A nanobody against a SufBD core domain protein

The starting design was a 115-residue nanobody set against several strands and adjoining loops of the SUF system FeS cluster assembly SufBD core domain-containing protein from Candidatus Chisholmbacteria. Every structure and binding outcome here was a computed prediction, not a measurement.

Target: MEVRNYKIGENQSKQIVIEGSGQYVVELVGRGARAEIIGALTASGAEELHVDVTTHHRVPDTSADTFIRAVASDRSKVVLSGMIKIFRGAQKTNAFLTENVLIISDRAKADAVPKLEIEADDVRASHAATVSKINEEQLFYLRSRGLSEQSARELIVEGFLDVARKRIKSKKQ

Starting design: EVQLVESGGGLVQTGDSLRLSCAASGSISSMDIMAWFRQAPGKQRELVARVLTPDETNYADFAKVRFTISRDTAKQTVYLQMSSLRPEDTAVYYCAVDKGRDRYWGQGTQVTVSS

A model of the two together, with the target as the first chain:
Amino acid sequence: MEVRNYKIGENQSKQIVIEGSGQYVVELVGRGARAEIIGALTASGAEELHVDVTTHHRVPDTSADTFIRAVASDRSKVVLSGMIKIFRGAQKTNAFLTENVLIISDRAKADAVPKLEIEADDVRASHAATVSKINEEQLFYLRSRGLSEQSARELIVEGFLDVARKRIKSKKQ
Amino acid sequence: EVQLVESGGGLVQTGDSLRLSCAASGSISSMDIMAWFRQAPGKQRELVARVLTPDETNYADFAKVRFTISRDTAKQTVYLQMSSLRPEDTAVYYCAVDKGRDRYWGQGTQVTVSS
Repeated sequence: MEVRNYKIGENQSKQIVIEGSGQYVVELVGRGARAEIIGALTASGAEELHVDVTTHHRVPDTSADTFIRAVASDRSKVVLSGMIKIFRGAQKTNAFLTENVLIISDRAKADAVPKLEIEADDVRASHAATVSKINEEQLFYLRSRGLSEQSARELIVEGFLDVARKRIKSKKQ
Repeated sequence: EVQLVESGGGLVQTGDSLRLSCAASGSISSMDIMAWFRQAPGKQRELVARVLTPDETNYADFAKVRFTISRDTAKQTVYLQMSSLRPEDTAVYYCAVDKGRDRYWGQGTQVTVSS
């Protein structure tokens, strides 16, 4: 599994886009550092998608917002692991982590495993993780409007992922 | 929307024990953080303890030895068992829940420890 490290210094802001399996370690090492970590991922066939995102809040007044959506199809496996670690003395940290996985086939598997380690008192942190199967009522509705099952599934998947994609800033050189 | 109701406060003597309870209404997930804070007269509100998961807790330094936080997820209730109470523990004790970006507070329960 590939390891990628990011350091974010004083009053710097960075958006990190997760594009595949890997261990992503984000170090918030300066006061006022801000990170936004975004992923909109799919796994198909027999692919195994393993994403591990860790934010380390080492100094006061840092912020991180992690938002990852993944789709597991066919016989694929998706594992999203997330960690927020707030070190002693890192007061006024704001750290949020959201991981959502949508399973769209019977043979696909998924897990979402968020963790919090908090050693500072005056902080705000939360995590949310869901693993859900495709909504059968939504699928039925779309099919009743004339979409094939395949087209209805594709539309649901695109809508699910677009929530994360909309947060990605425009591409720049 | 979350509402929090604390109970169990009162007047006690140095060395006594006291158990605080906080019941939450509304939708609470096992992943939401429940906590106790306190505020003594003239001081800022400070953390006492947090429950991050049923198996994972976090304590302020002054509370590590004498206080125990626990959570009953089925009842949506968090408890603070306080032992060996001292006059400096006199404060209003507040229950809090962190749900996403929102923090909800209870009304507080007074604990007074006489010498």

Residues are numbered sequentially along each chain, not by an antibody scheme. In the binder's CDR1, M31 rested on target P114 and H127, and I33 on target L116. In CDR2, R50, L52 and N58 gathered around target I118. CDR3 made backbone hydrogen bonds to target R124 and S126, and its R101 paired with target D65. From the framework, L47 met target D121, while D61 formed a salt bridge with target R88. Each mutant was compared with its parent, the best design up to that point.

The first mutation was G100P, at a CDR3 glycine whose backbone hydrogen-bonded to target S126. What it produced was far weaker predicted binding. No reliable pose emerged. Proline lacks an amide hydrogen and restricts the backbone, either of which could have spoiled the pairing with the target strand.

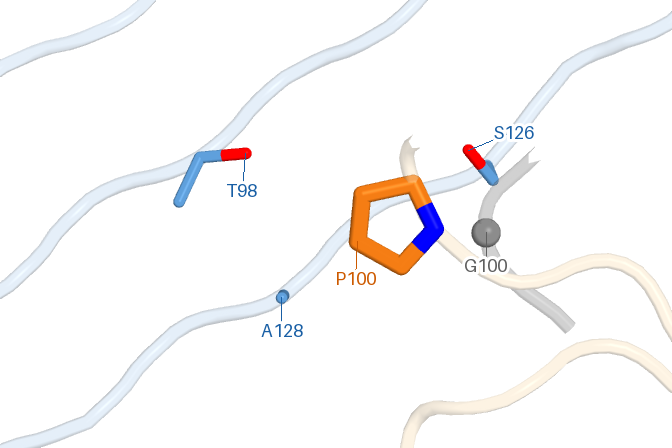
G100P near target T98, S126 and A128, with the old residue gray, the new one orange and target residues blue. These views use one predicted model apiece and draw its polar contacts as dashes; the text follows the consensus of the predictions, so the two can differ.

G100M replaced the same glycine, with its bond to target S126, by a long, flexible residue. What this did to modelled binding was strengthen it greatly. M100 kept the backbone bond and lay against target F96, S126, H127 and A128, probably covering surface that glycine had left bare. Binder M31 also reached target A129, and binder R50 traded a bond to the target backbone at A120 for one at V123. This mutant became the parent.

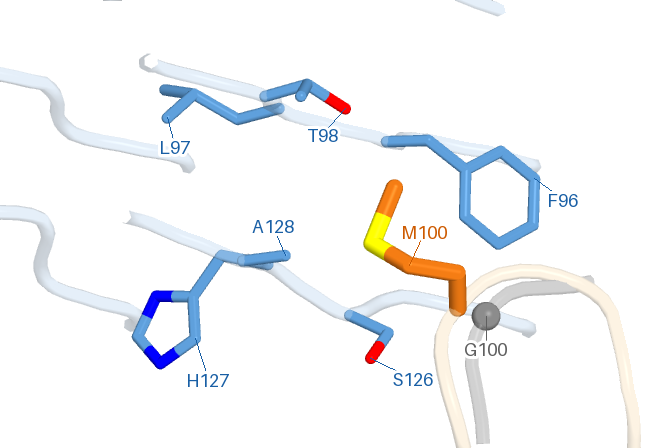
G100M among target F96, L97, T98, S126, H127 and A128.

N58L changed a CDR2 asparagine that leaned on target I118. The binder bearing it was predicted to stick far worse than the parent. It could not be placed with confidence, but the loss suggested that this position needed polar atoms despite its hydrophobic neighbour.

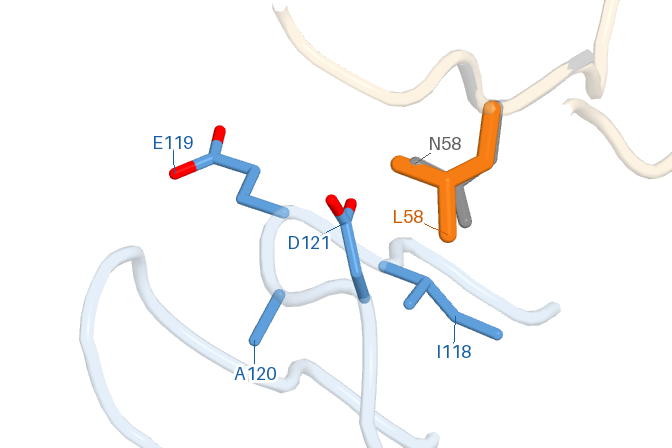
N58L laid onto the parent's pose, with target I118, E119, A120 and D121.

R50F and D98G came together. Binder R50 had hydrogen-bonded to the target backbone at D121 and V123, while binder D98 only grazed target R124 and S126. The computed verdict was a large loss, with no dependable pose. Phenylalanine cannot donate arginine's hydrogen bonds, and glycine may have loosened CDR3, but the two effects could not be separated.

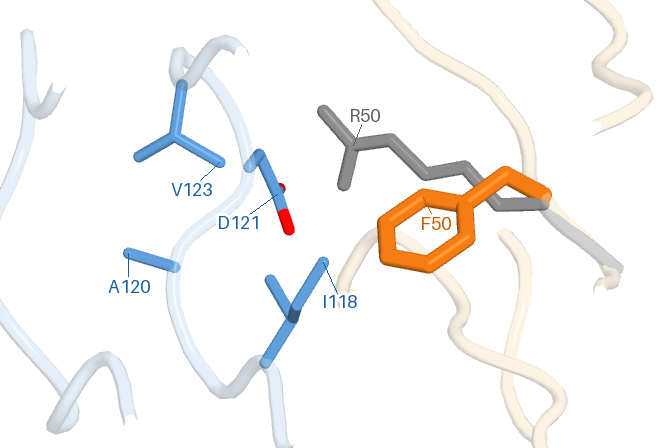
R50F laid onto the parent's pose, with target I118, A120, D121 and V123.

Y59G removed a CDR2 ring that had only brushed target D121. In this binder, the mutation did not appreciably alter predicted binding. The faint contact persisted and binder D98 gained a salt bridge to target R124, while binder R50 lost its bond to target V123 and binder L52 its packing against target I118. The ring seemed dispensable, but the parent was kept.

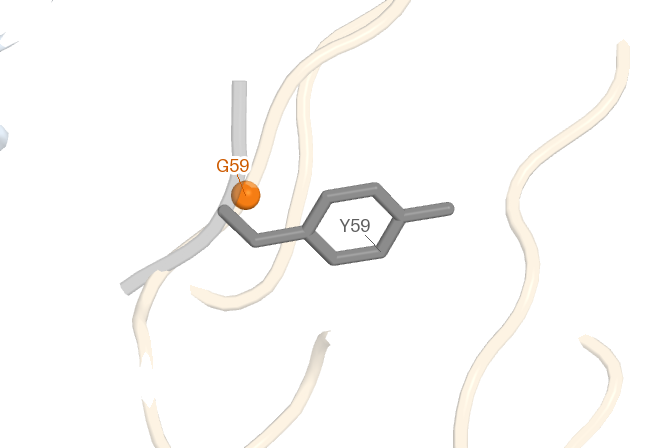
Y59G, with no target residue near enough to be drawn.

T53Q was paired with R101K. Binder T53 had scarcely met target H127, whereas R101 had a salt bridge to target D65, packing against F96 and a backbone bond to R124. What the pair produced was essentially unaltered binding in the model, and neither mutation was kept. Q53 stayed peripheral, near target P114 and H127, and K101 retained all of arginine's interactions, so another long, positive side chain apparently served.

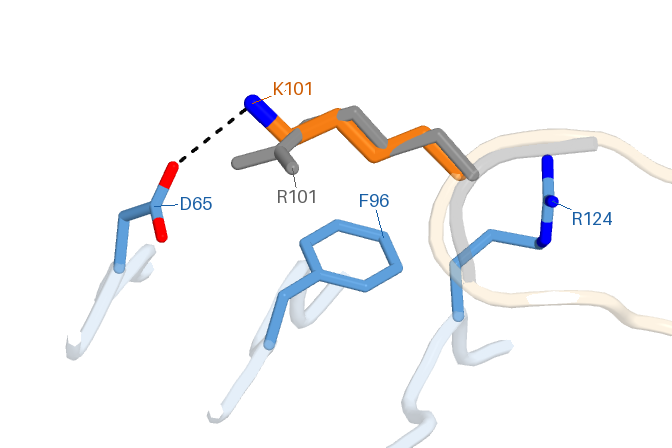
R101K with target D65, F96 and R124.

D102I and R103Y changed adjacent CDR3 residues. D102 had been at the fringe of target R124, and R103 had lain against that arginine despite their shared charge. Their predicted effect was to weaken binding greatly, leaving no trustworthy pose. Removing an apparent repulsion had not helped, although this mutant could not show which change did the harm.

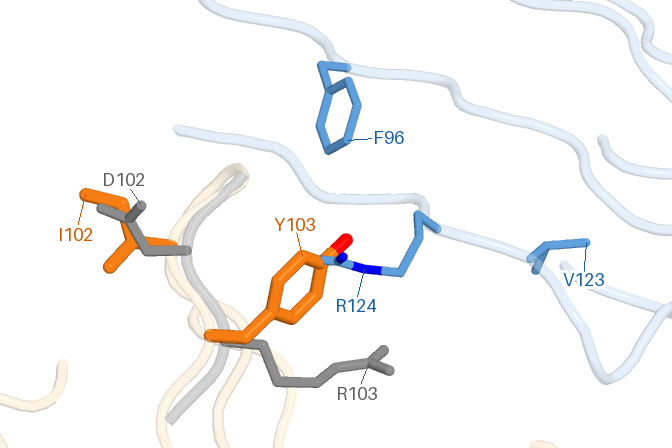
D102I and R103Y laid onto the parent's pose, with target F96, V123 and R124.

E56L replaced a CDR2 glutamate in light contact with target K115 and L116. This mutant was expected to hold the target far less well than the parent. L56 just reached target L116. Binder M31 lost target A129, binder R50 lost its bond to target V123, and binder R101 came near the like-charged target R167. The glutamate may have offered a longer-range attraction to K115, but its slight contacts did not explain so large a loss.

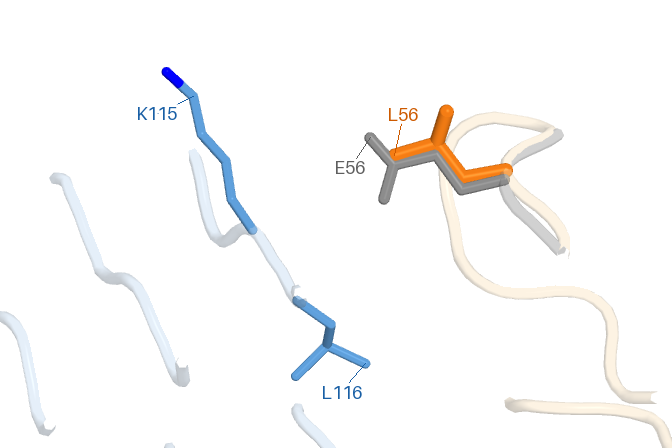
E56L beside target K115 and L116.

M31L was combined with Y59S. Binder M31 had rested on target P114, H127 and A129, and Y59 had skimmed target D121. The predicted verdict was a gain, and both mutations passed into the new parent. L31 kept methionine's contacts and added target A128, S59 remained marginal, and binder D98 formed a salt bridge with target R124. Branched leucine may have fitted the patch better, yet the same bridge had appeared with Y59G, so neither mutation could take sole credit.

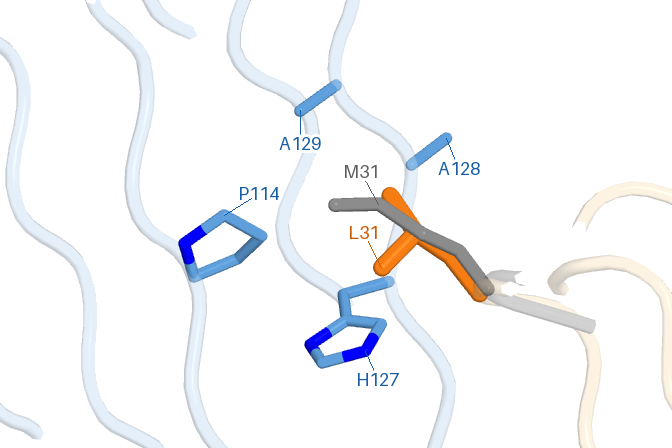
M31L with target P114, H127, A128 and A129.

L31R and L52F altered two binder leucines, the first on target P114 and H127 through A129, the second on target L116 and I118. Together they sharply reduced computed binding, and no convincing pose was found. A charge in a packed site, a bulky ring in leucine's place, or both could have been responsible.

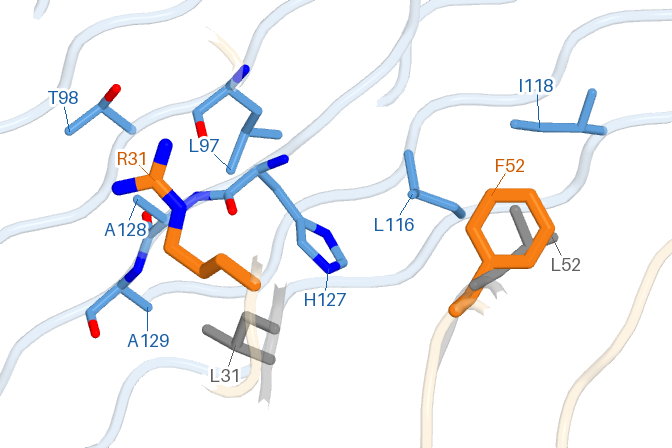
L31R and L52F laid onto the parent's pose, with target L97, T98, L116, I118, H127, A128 and A129.

R101Y put an aromatic ring where the binder's arginine had engaged target D65, F96 and R124. What it produced was much weaker predicted binding, without a settled pose. Tyrosine could in principle have packed against F96, but it could not replace the salt bridge to D65, which was the likely cost.

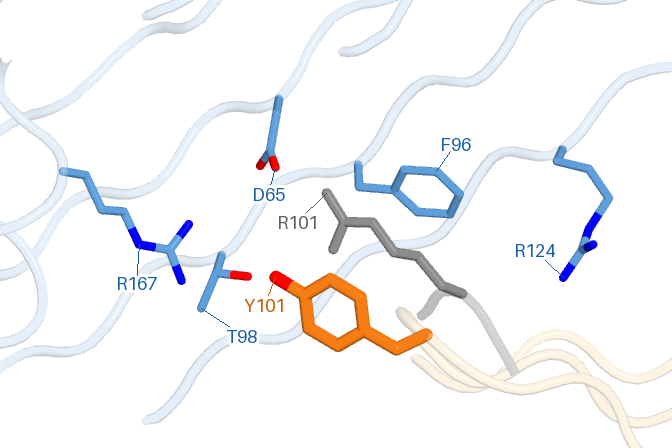
R101Y laid onto the parent's pose, with target D65, F96, T98, R124 and R167.

R101M exchanged that same partner of target D65 for a flexible, uncharged chain. What it did to modelled binding was weaken it severely, and the placement was again uncertain. Since lysine had been tolerated and neither tyrosine nor methionine was, positive charge appeared to be the requirement.

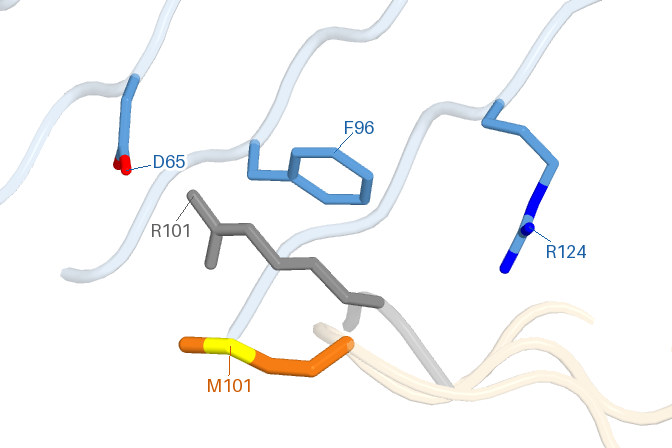
R101M laid onto the parent's pose, with target D65, F96 and R124.

R103Q neutralized the binder arginine lying against target R124. The resulting binder was predicted to stick far worse than the parent, and it had no reliable pose. Arginines can stack through their flat guanidinium groups, so that contact may have been worth more than the repulsion cost.

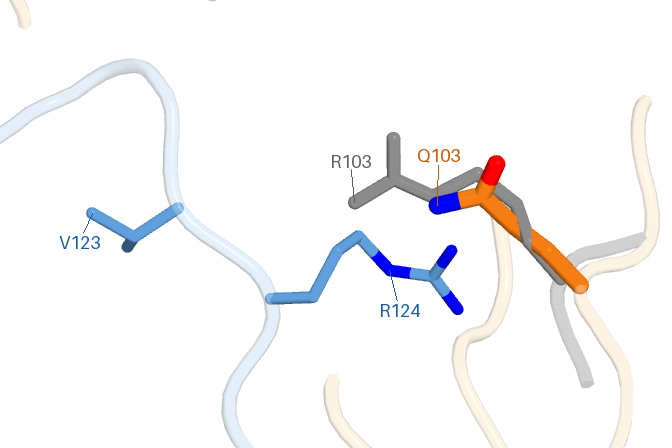
R103Q laid onto the parent's pose, with target V123 and R124.

D102F changed only the binder aspartate at the edge of target R124. The computed verdict was a heavy loss, with the complex left poorly defined. So faint a contact could not account for this. The aspartate may have supported the shape of CDR3 or offset the surrounding positive charges.

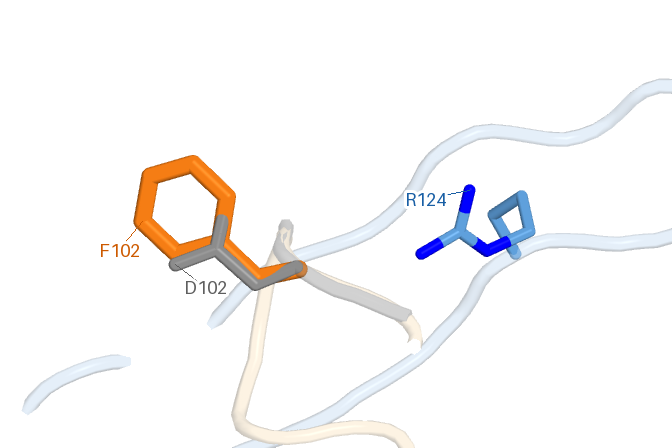
D102F laid onto the parent's pose, with target R124.

N58L was then tried in the current parent, where the asparagine still leaned on target I118. In this binder too, it greatly reduced predicted binding. This time a pose was available: L58 still lay against I118, but the salt bridges from binder D61 to target R88 and from binder D98 to target R124 were gone. Leucine may have shifted the binder's seating while adding nothing locally.

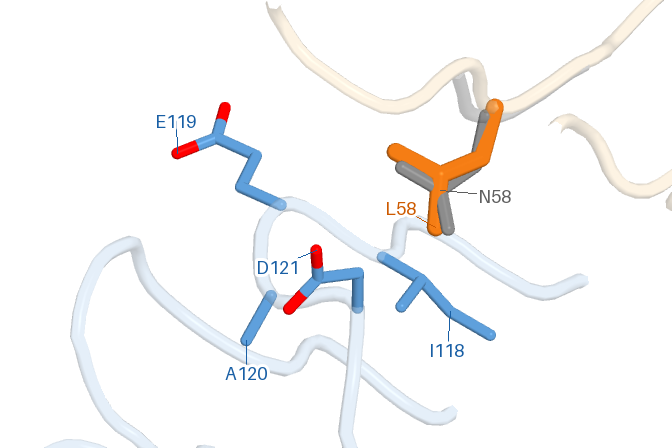
N58L with target I118, E119, A120 and D121.

N58H gave the same binder position, beside target I118, a polar ring. What it produced was tighter predicted binding, and this mutant became the parent. H58 hydrogen-bonded to the backbone of target I118 and to target D121, and packed against E119 and A120 between them. Histidine probably suited this acidic loop because it offered more surface than asparagine and, unlike leucine, side-chain hydrogen bonds.

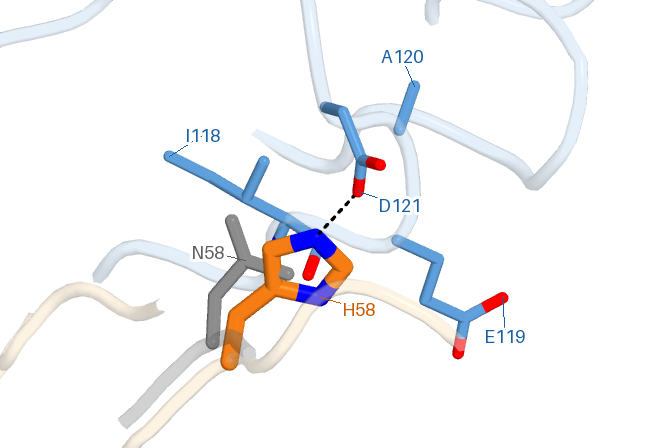
N58H with target I118, E119, A120 and D121.

R103K kept the charge of the binder arginine that lay against target R124 but changed its shape. Its computed effect was to weaken binding greatly, and no firm pose emerged. With glutamine also disfavored, this pointed to a need for the guanidinium group itself.

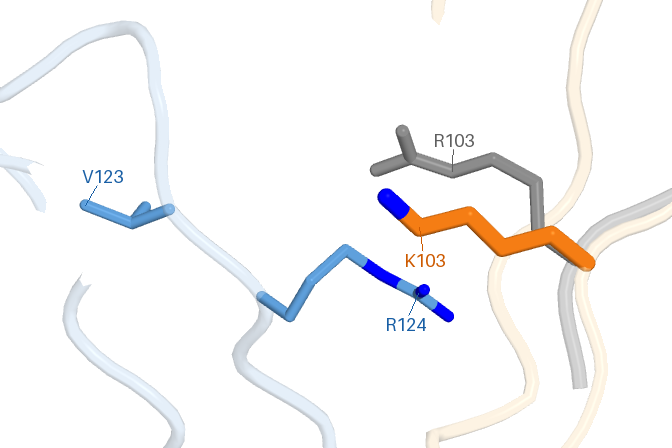
R103K laid onto the parent's pose, with target V123 and R124.

The best design overall carried M31L, N58H, Y59S and G100M. It was predicted to bind far better than the starting design, and its interface was modelled with confidence.

Final design: EVQLVESGGGLVQTGDSLRLSCAASGSISSLDIMAWFRQAPGKQRELVARVLTPDETHSADFAKVRFTISRDTAKQTVYLQMSSLRPEDTAVYYCAVDKMRDRYWGQGTQVTVSS

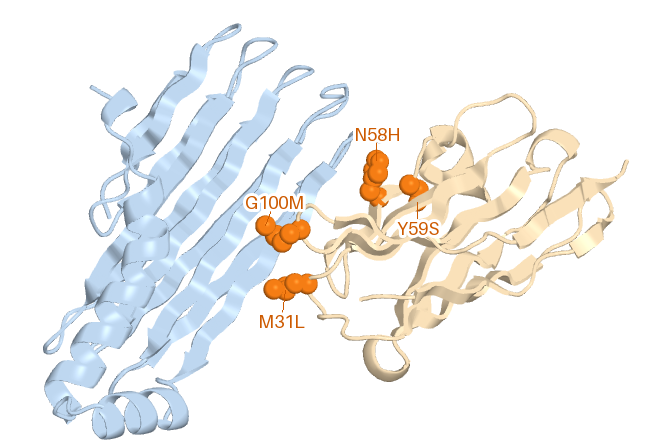
The whole final complex, with the target pale blue, the binder pale orange and the side chains that differ from the start as orange spheres.

The predictions favored a binder that laid hydrophobic side chains on the target's strands. Methionine at binder position 100 covered target F96 and S126 through A128 while keeping its backbone bond. Leucine at 31, adopted together with serine at 59, sat on target P114 and H127 through A129, and binder I33 and L52 met target L116 and I118.

Around this packing, the predictions favored specific polar partners: histidine at binder position 58 and arginine at 50 for the target stretch from I118 to D121, arginine or lysine at 101 for target D65, and arginine in particular at 103 for target R124. Binder D61 and D98 supplied salt bridges to target R88 and R124. The changes to avoid in the binder were proline at 100, leucine at 58, an uncharged residue at 101, and hydrophobic replacements for E56 or D102, even though those two acids hardly touched the target.